Substitutions in a minibinder designed against an IS1 family transposase

The target was an IS1 family transposase from an unclassified Gilliamella.

Target sequence: MDNVIRQLLAQYEPDLYQAILNLAQAKPTEVFQQAKAFKLWLTGLLKTAFMPCDYCHSLNTIRIGHRLNFRCKTCRRTFNPLKKYQLNKLSHHERWLPFIDLLLQGETYKTIQQQLGINANTAAKWQRYFFTLMEEQGFTLLVNYCRTKRRQRYRQTWLDINANSPHIKAK

Starting binder sequence: MTEEEEFKALLDGLDEDIQEFIALRYRLIEKLAEDPENLEVVEDYSKALLVIADEAGLSEEKKETIRRKIARLEEKMKEAAQ

Modelled complex:
Amino acid sequence: MDNVIRQLLAQYEPDLYQAILNLAQAKPTEVFQQAKAFKLWLTGLLKTAFMPCDYCHSLNTIRIGHRLNFRCKTCRRTFNPLKKYQLNKLSHHERWLPFIDLLLQGETYKTIQQQLGINANTAAKWQRYFFTLMEEQGFTLLVNYCRTKRRQRYRQTWLDINANSPHIKAK
Amino acid sequence: MTEEEEFKALLDGLDEDIQEFIALRYRLIEKLAEDPENLEVVEDYSKALLVIADEAGLSEEKKETIRRKIARLEEKMKEAAQ
């Protein structure tokens, strides 16, 4: 690490510096287990053919349309199980699991944009919603892991570009 | 609007961690620019900052605004060296 950047990280980005230290002590098996559990949970939510009615709890429900809306045949109400997780505001749910995988890999928003066709502001919005969901459902190691991986990715790019610069090494 | 407020507006809508990463590197460049002897280091760090901005998904318009801000810093450094 460039000594000037290390000093500035410790002074001006103490949270990132501490996150790098904490990640070095994290148990990789626990992060992997949470990632698998979260992806299985989300897959189950997205692919269920049946959902108990949010209002009367009847199992007599059908999935309607292309979105994850359900209609209860008993009480005739329509409901969307994504609404209680605030995911009903996001589109293109077929891209969500690939998006989660790219977050876990620490990929840049440029790469996410190239692979999934969503711009950087949309990717930042999706990340906020999924990080909130991860925290609410108890997958707190995933949020810290994804943030640290992303920070390390950008830091590595900075170091790679500045590698072998005679002006920077002399400073 | 101040230079700091203008720069933060460039990053609006990006993830907070990426905003902090870019903002810190720009502040590092500003600090180095206070000494005209650091011109070559400022130029190298500015190239690295623009690659990071591209990887973060900033639009070409926003990247061009960063280029203009860097050019103003370099111009001031050259004037101070006289």

All structures and binding outcomes described here were computed, not measured.

The first variant carried Leu28Ile, in helix 2 of the binder, where the leucine lay against target Ile5 and Leu8. It was predicted to bind about as avidly as the reference, meaning the best design so far, here the starting binder. Ile28 contacted target Leu8 and Leu9 instead, so one hydrophobic side chain apparently served as well as the other on this nonpolar patch. The reference was unchanged.

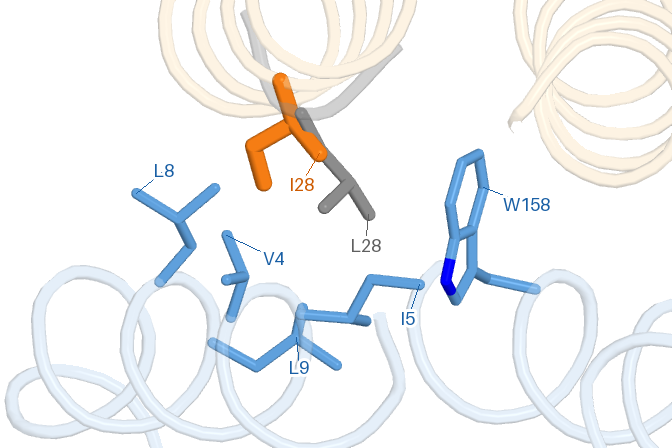
Leu28Ile beside target Ile5, Leu8 and Leu9, with the old side chain in gray, the new one in orange and target residues in blue. Here and below, any dashes link polar atoms that lie close in one sampled model; only those that persist from model to model count as bonds in the text.

The next variant combined Asn38Ile, at a binder loop position without steady target contact, and Leu49Ile, at a helix 3 position that grazed target Trp158. Predicted binding fell sharply, and both were discarded. The complex could not be modelled with confidence. Isoleucine may have suited the loop or the helix poorly, but the effects of the two substitutions could not be separated.

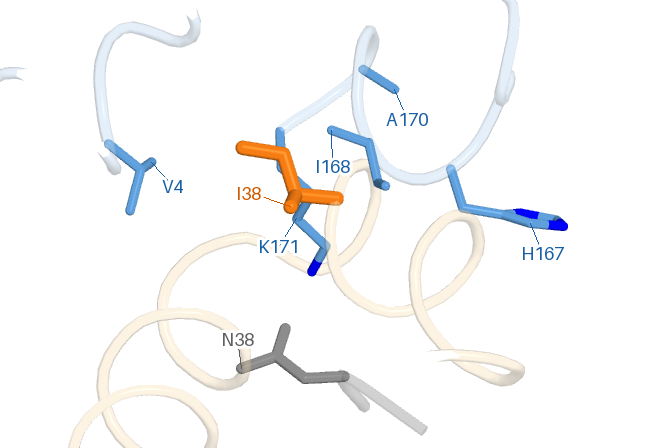
Asn38Ile, overlaid on the earlier design's pose, near target His167, Ile168 and Lys171.

Glu55Gln removed a negative charge from binder helix 3. The glutamate had rested against target Thr108, formed a salt bridge with Arg153 and a hydrogen bond with Thr157, and bonded backbone to backbone with Lys110. The predicted effect on binding was an improvement, and this variant became the reference. Gln55 kept the Thr108 contact and the backbone bond but lost the salt bridge and the bond to Thr157. These losses did not explain the gain, although a neutral amide may cost less to shield from water than a carboxylate.

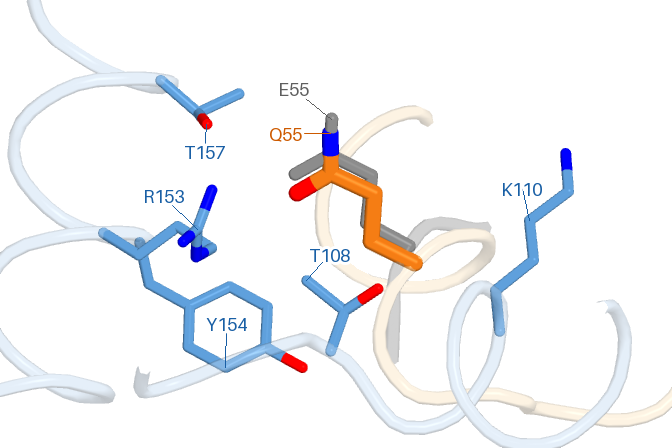
Glu55Gln among target Thr108, Lys110, Arg153 and Thr157.

Glu40Pro altered a residue near the start of binder helix 3 that lay against target His167. The substitution was neutral with respect to predicted affinity and was not adopted. Pro40 kept the His167 contact, while binder Arg25 came close to the like-charged target Arg155. Proline is often tolerated in the first turn of a helix, which may be why it cost nothing here.

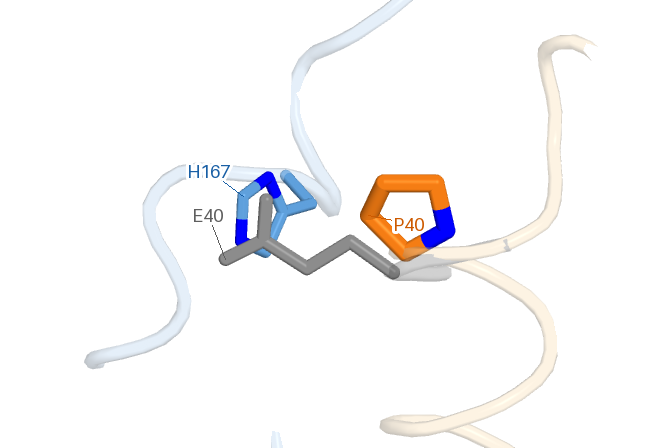
Glu40Pro next to target His167.

Ile18Met and Ala48Gln were introduced together. Ile18, in binder helix 2, contacted target Arg150 and Tyr154, and Ala48, in helix 3, sat against target Trp158 and Ile161. The variant was expected to bind far less tightly than the reference and was dropped. No reliable arrangement of the complex emerged. A larger, polar glutamine may have fitted poorly against the nonpolar surface that alanine covered, but the methionine could also have been responsible.

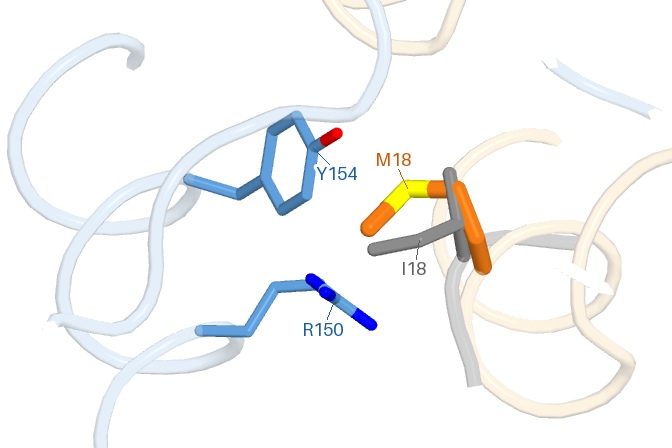
Ile18Met, overlaid on the earlier design's pose, with target Arg150 and Tyr154.

Asp54Asn changed a residue in binder helix 3 that lay against target Lys110 and formed a salt bridge with it. The mutant was predicted to bind much less avidly, so the aspartate was retained. Asn54 made only a hydrogen bond to Lys110, and binder Leu28 lost a contact with target Leu9. Because asparagine is nearly the same size as aspartate, the missing negative charge was the likely cause.

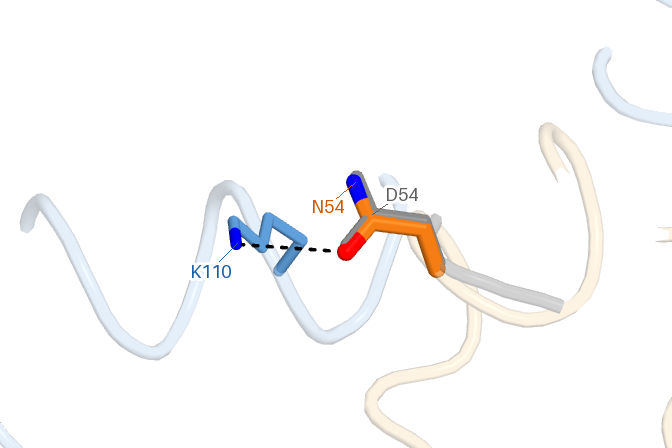
Asp54Asn facing target Lys110.

Tyr45Trp enlarged an aromatic residue in binder helix 3 that contacted target Trp158, Asn162 and Ile168. Predicted binding moved downward, and the substitution was rejected. Trp45 still touched Trp158 and reached Ile5, but it no longer met Asn162 or Ile168. The bulkier indole probably could not occupy the space that the tyrosine had filled.

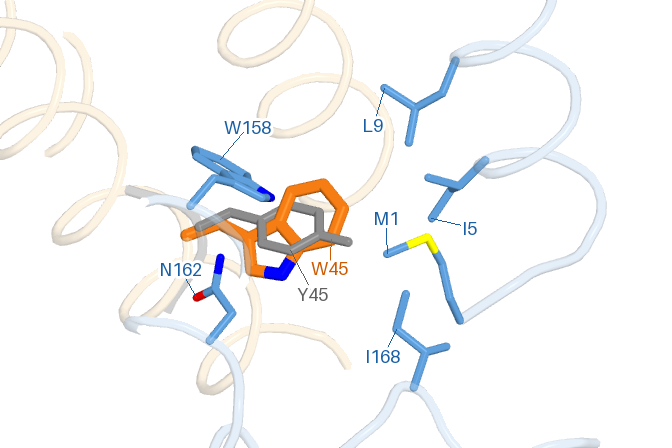
Tyr45Trp with target Ile5, Trp158, Asn162 and Ile168.

The next variant paired Tyr26Phe with Glu40Pro. Tyr26, in binder helix 2, had no persistent target contact, and Glu40 lay against target His167. The computed effect on binding was an improvement, and both substitutions entered the reference. Phe26 also stayed clear of the target, and Pro40 remained against His167. Elsewhere, binder Gln55 gained a hydrogen bond to target Thr157, and binder Val41 lost contact with target Ile168. Since Glu40Pro alone had been neutral on the same reference, Tyr26Phe probably contributed, either by itself or jointly with the proline, perhaps through the binder's own packing.

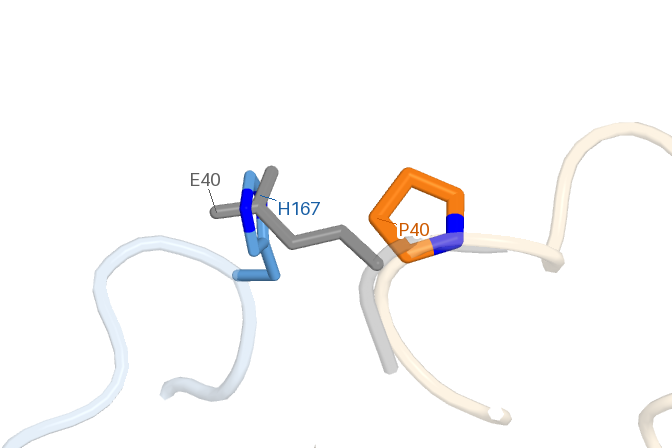
Glu40Pro beside target His167, in the variant that also carried Tyr26Phe.

Leu49Asp placed a charge in binder helix 3, where the leucine made only slight contact with target Trp158. The substitution greatly reduced predicted affinity and was discarded. The complex could not be placed with confidence. So marginal a contact hardly accounted for the loss, suggesting that the leucine supported the binder's fold, which aspartate, charged and a poor helix former, could have disturbed. The earlier variant containing Leu49Ile was compatible with a specific need for leucine, though it carried a second substitution.

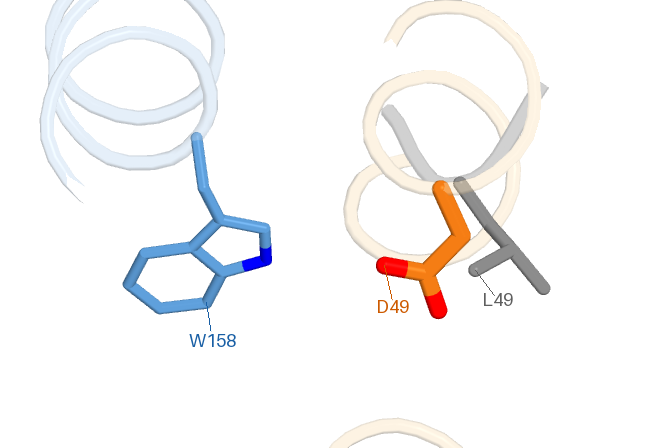
Leu49Asp near target Trp158.

Ile18Gly removed a side chain in binder helix 2 that rested against target Tyr154. The variant was expected to bind more tightly and became the reference. Gly18 only brushed Tyr154, but the preceding binder loop changed its contacts: Leu14 met target Ala120, and Asp15 exchanged a hydrogen bond to target Gln127 for one to Tyr154. Removing bulk may have let this loop settle against the target. That reading was consistent with the poor showing of the variant containing Ile18Met, although methionine was never tested alone.

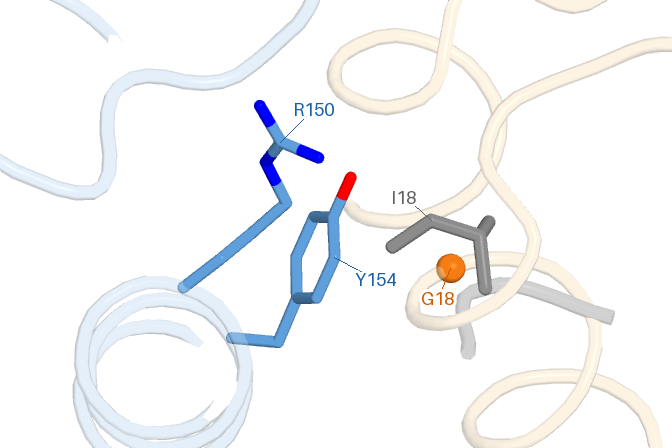
Ile18Gly with target Arg150 and Tyr154.

Arg27Lys and Leu28Ile were then combined in binder helix 2. Arg27 lightly touched target Tyr12, and Leu28 contacted target Ile5 and Leu8. The mutant was predicted to bind about as avidly as the reference, and neither substitution was kept. Lys27 made no steady contact, and Ile28 again shifted to Leu8 and Leu9. Both changes preserved the character of the side chain, and the touch on Tyr12 appeared to matter little.

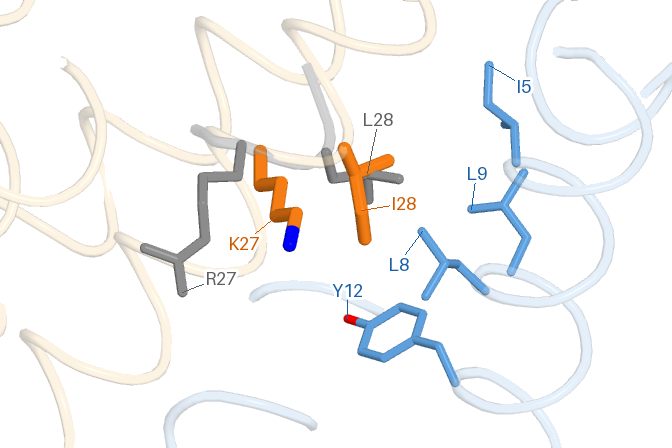
Arg27Lys and Leu28Ile near target Ile5, Leu8, Leu9 and Tyr12.

Ala23Glu added a negative charge at a position in binder helix 2 with no lasting target contact. Predicted binding showed no clear shift in either direction, and the reference stood. Glu23 likewise found no partner on the target, which probably left the added charge with little to contribute.

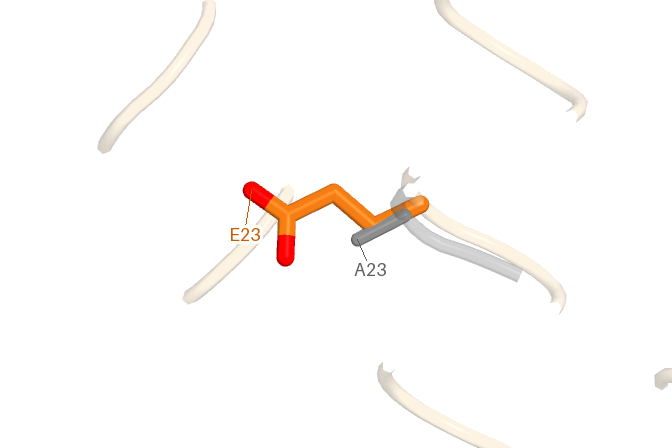
Ala23Glu, with no target residue close enough to be drawn.

Pro40Glu and Gln55Phe were made together in binder helix 3. Pro40 lay against target His167. Gln55 contacted and hydrogen-bonded to target Thr108 and Thr157, and its backbone bonded to that of Lys110. The predicted effect on binding was a large reduction, and the variant was rejected. Glu40 kept the His167 contact and added a hydrogen bond, and binder Glu16 gained a salt bridge with target Arg147. Phe55 still touched both threonines and made backbone bonds to target Tyr109 and Lys110, but the hydrogen bonds to the threonines were gone. Glutamate and proline had earlier been interchangeable at position 40, so an aromatic ring in this polar site was the likelier cause, though it was not isolated.

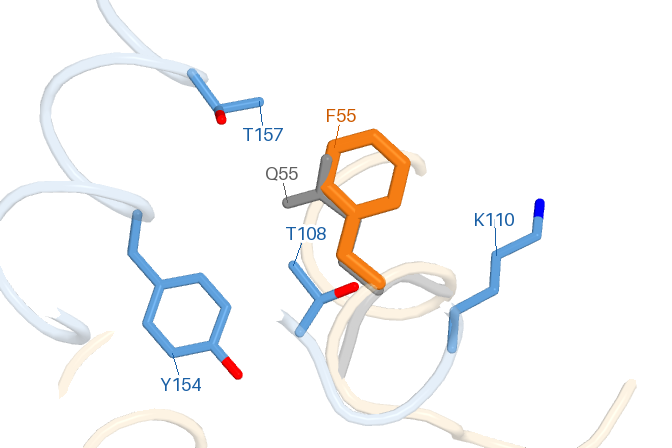
Gln55Phe among target Thr108, Lys110, Tyr154 and Thr157.

Another variant combined Gly13Leu, in a binder loop with no steady target contact, and Glu20Asn, at a helix 2 residue that formed a salt bridge with target Arg151. The pair sharply reduced predicted affinity and was not carried forward. No dependable model of the complex was obtained. Asparagine could not have maintained the salt bridge, and leucine may have blocked a loop conformation open to glycine, so either change could have been responsible.

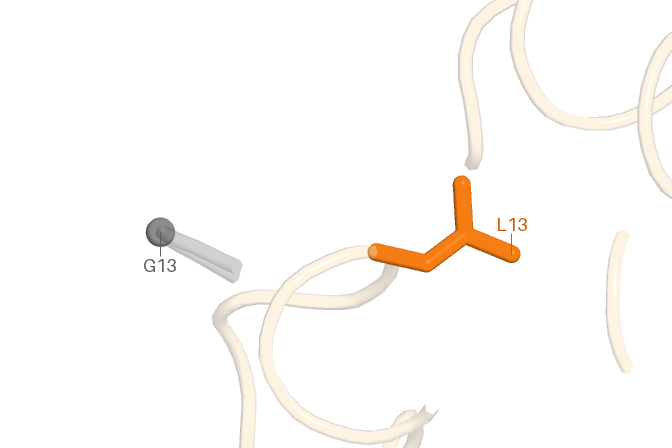
Gly13Leu, overlaid on the earlier design's pose, with no target residue close enough to be drawn.

Leu28Ile was tested alone on the current reference, in which the leucine still lay against target Ile5 and Leu8. The variant was expected to bind about as well as the reference, and leucine was retained. Ile28 contacted only target Leu9, while binder Glu16 gained a salt bridge with target Arg147. As before, this patch seemed indifferent to the branching of the hydrophobic side chain.

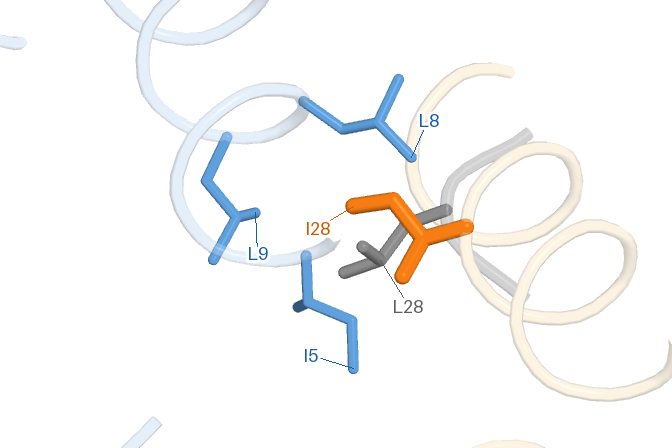
Leu28Ile beside target Ile5, Leu8 and Leu9.

Phe21Lys and Ile52Arg replaced two hydrophobic binder residues with positive ones. Phe21, in helix 2, contacted target Tyr154, Arg155 and Trp158, and Ile52, in helix 3, contacted target Tyr154 and Thr157. The mutant was predicted to bind far less avidly and was discarded. Its position on the target could not be modelled reliably. The pair probably removed nonpolar cover from Tyr154 and brought positive charge to an arginine-rich helix, but the share of each was unknown.

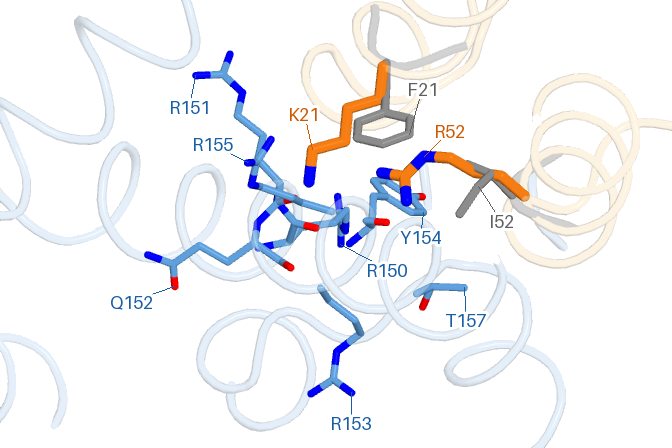
Phe21Lys and Ile52Arg, overlaid on the earlier design's pose, along target Arg150, Arg151, Arg153, Tyr154, Arg155 and Thr157.

The best design overall carried Ile18Gly, Tyr26Phe, Glu40Pro and Glu55Gln. It was predicted to bind far better than the starting binder, and its interface was modelled with confidence.

Final binder sequence: MTEEEEFKALLDGLDEDGQEFIALRFRLIEKLAEDPENLPVVEDYSKALLVIADQAGLSEEKKETIRRKIARLEEKMKEAAQ

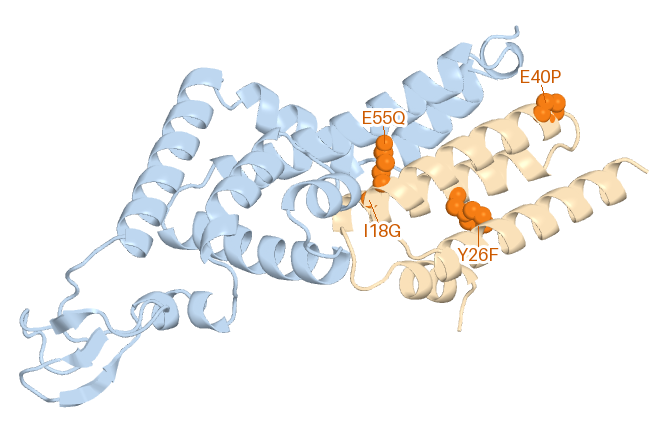
The final complex, with the target in pale blue, the binder in pale orange and the side chains that differ from the start as orange spheres.

Overall, the predictions favored a close-fitting, largely nonpolar surface against the target helix bearing Tyr154, Thr157, Trp158 and Ile161. Binder Phe21, Tyr45, Ala48 and Ile52 supplied it, with Leu49 probably supporting the fold. Tyrosine was preferred to tryptophan at position 45, whereas the evidence for positions 21, 48 and 52 came only from paired substitutions. Either leucine or isoleucine at binder position 28 covered the patch around target Leu8.

Around this core, the predictions favored acidic residues facing the target's basic ones, most clearly binder Asp54 opposite Lys110. Binder Asp15, Asp17 and Glu20 engaged the cluster of target Arg147, Arg150 and Arg151, though none was tested alone. Charge was not preferred everywhere: neutral, polar glutamine did best at binder position 55, between target Thr108 and Thr157. Glycine was favored over isoleucine at position 18, and Phe26 with Pro40 was favored as a pair. The changes to avoid, on these predictions, were neutralizing Asp54, enlarging Tyr45 and putting aspartate at position 49, and, less certainly, an aromatic ring at position 55 or polar and positive side chains in the nonpolar core.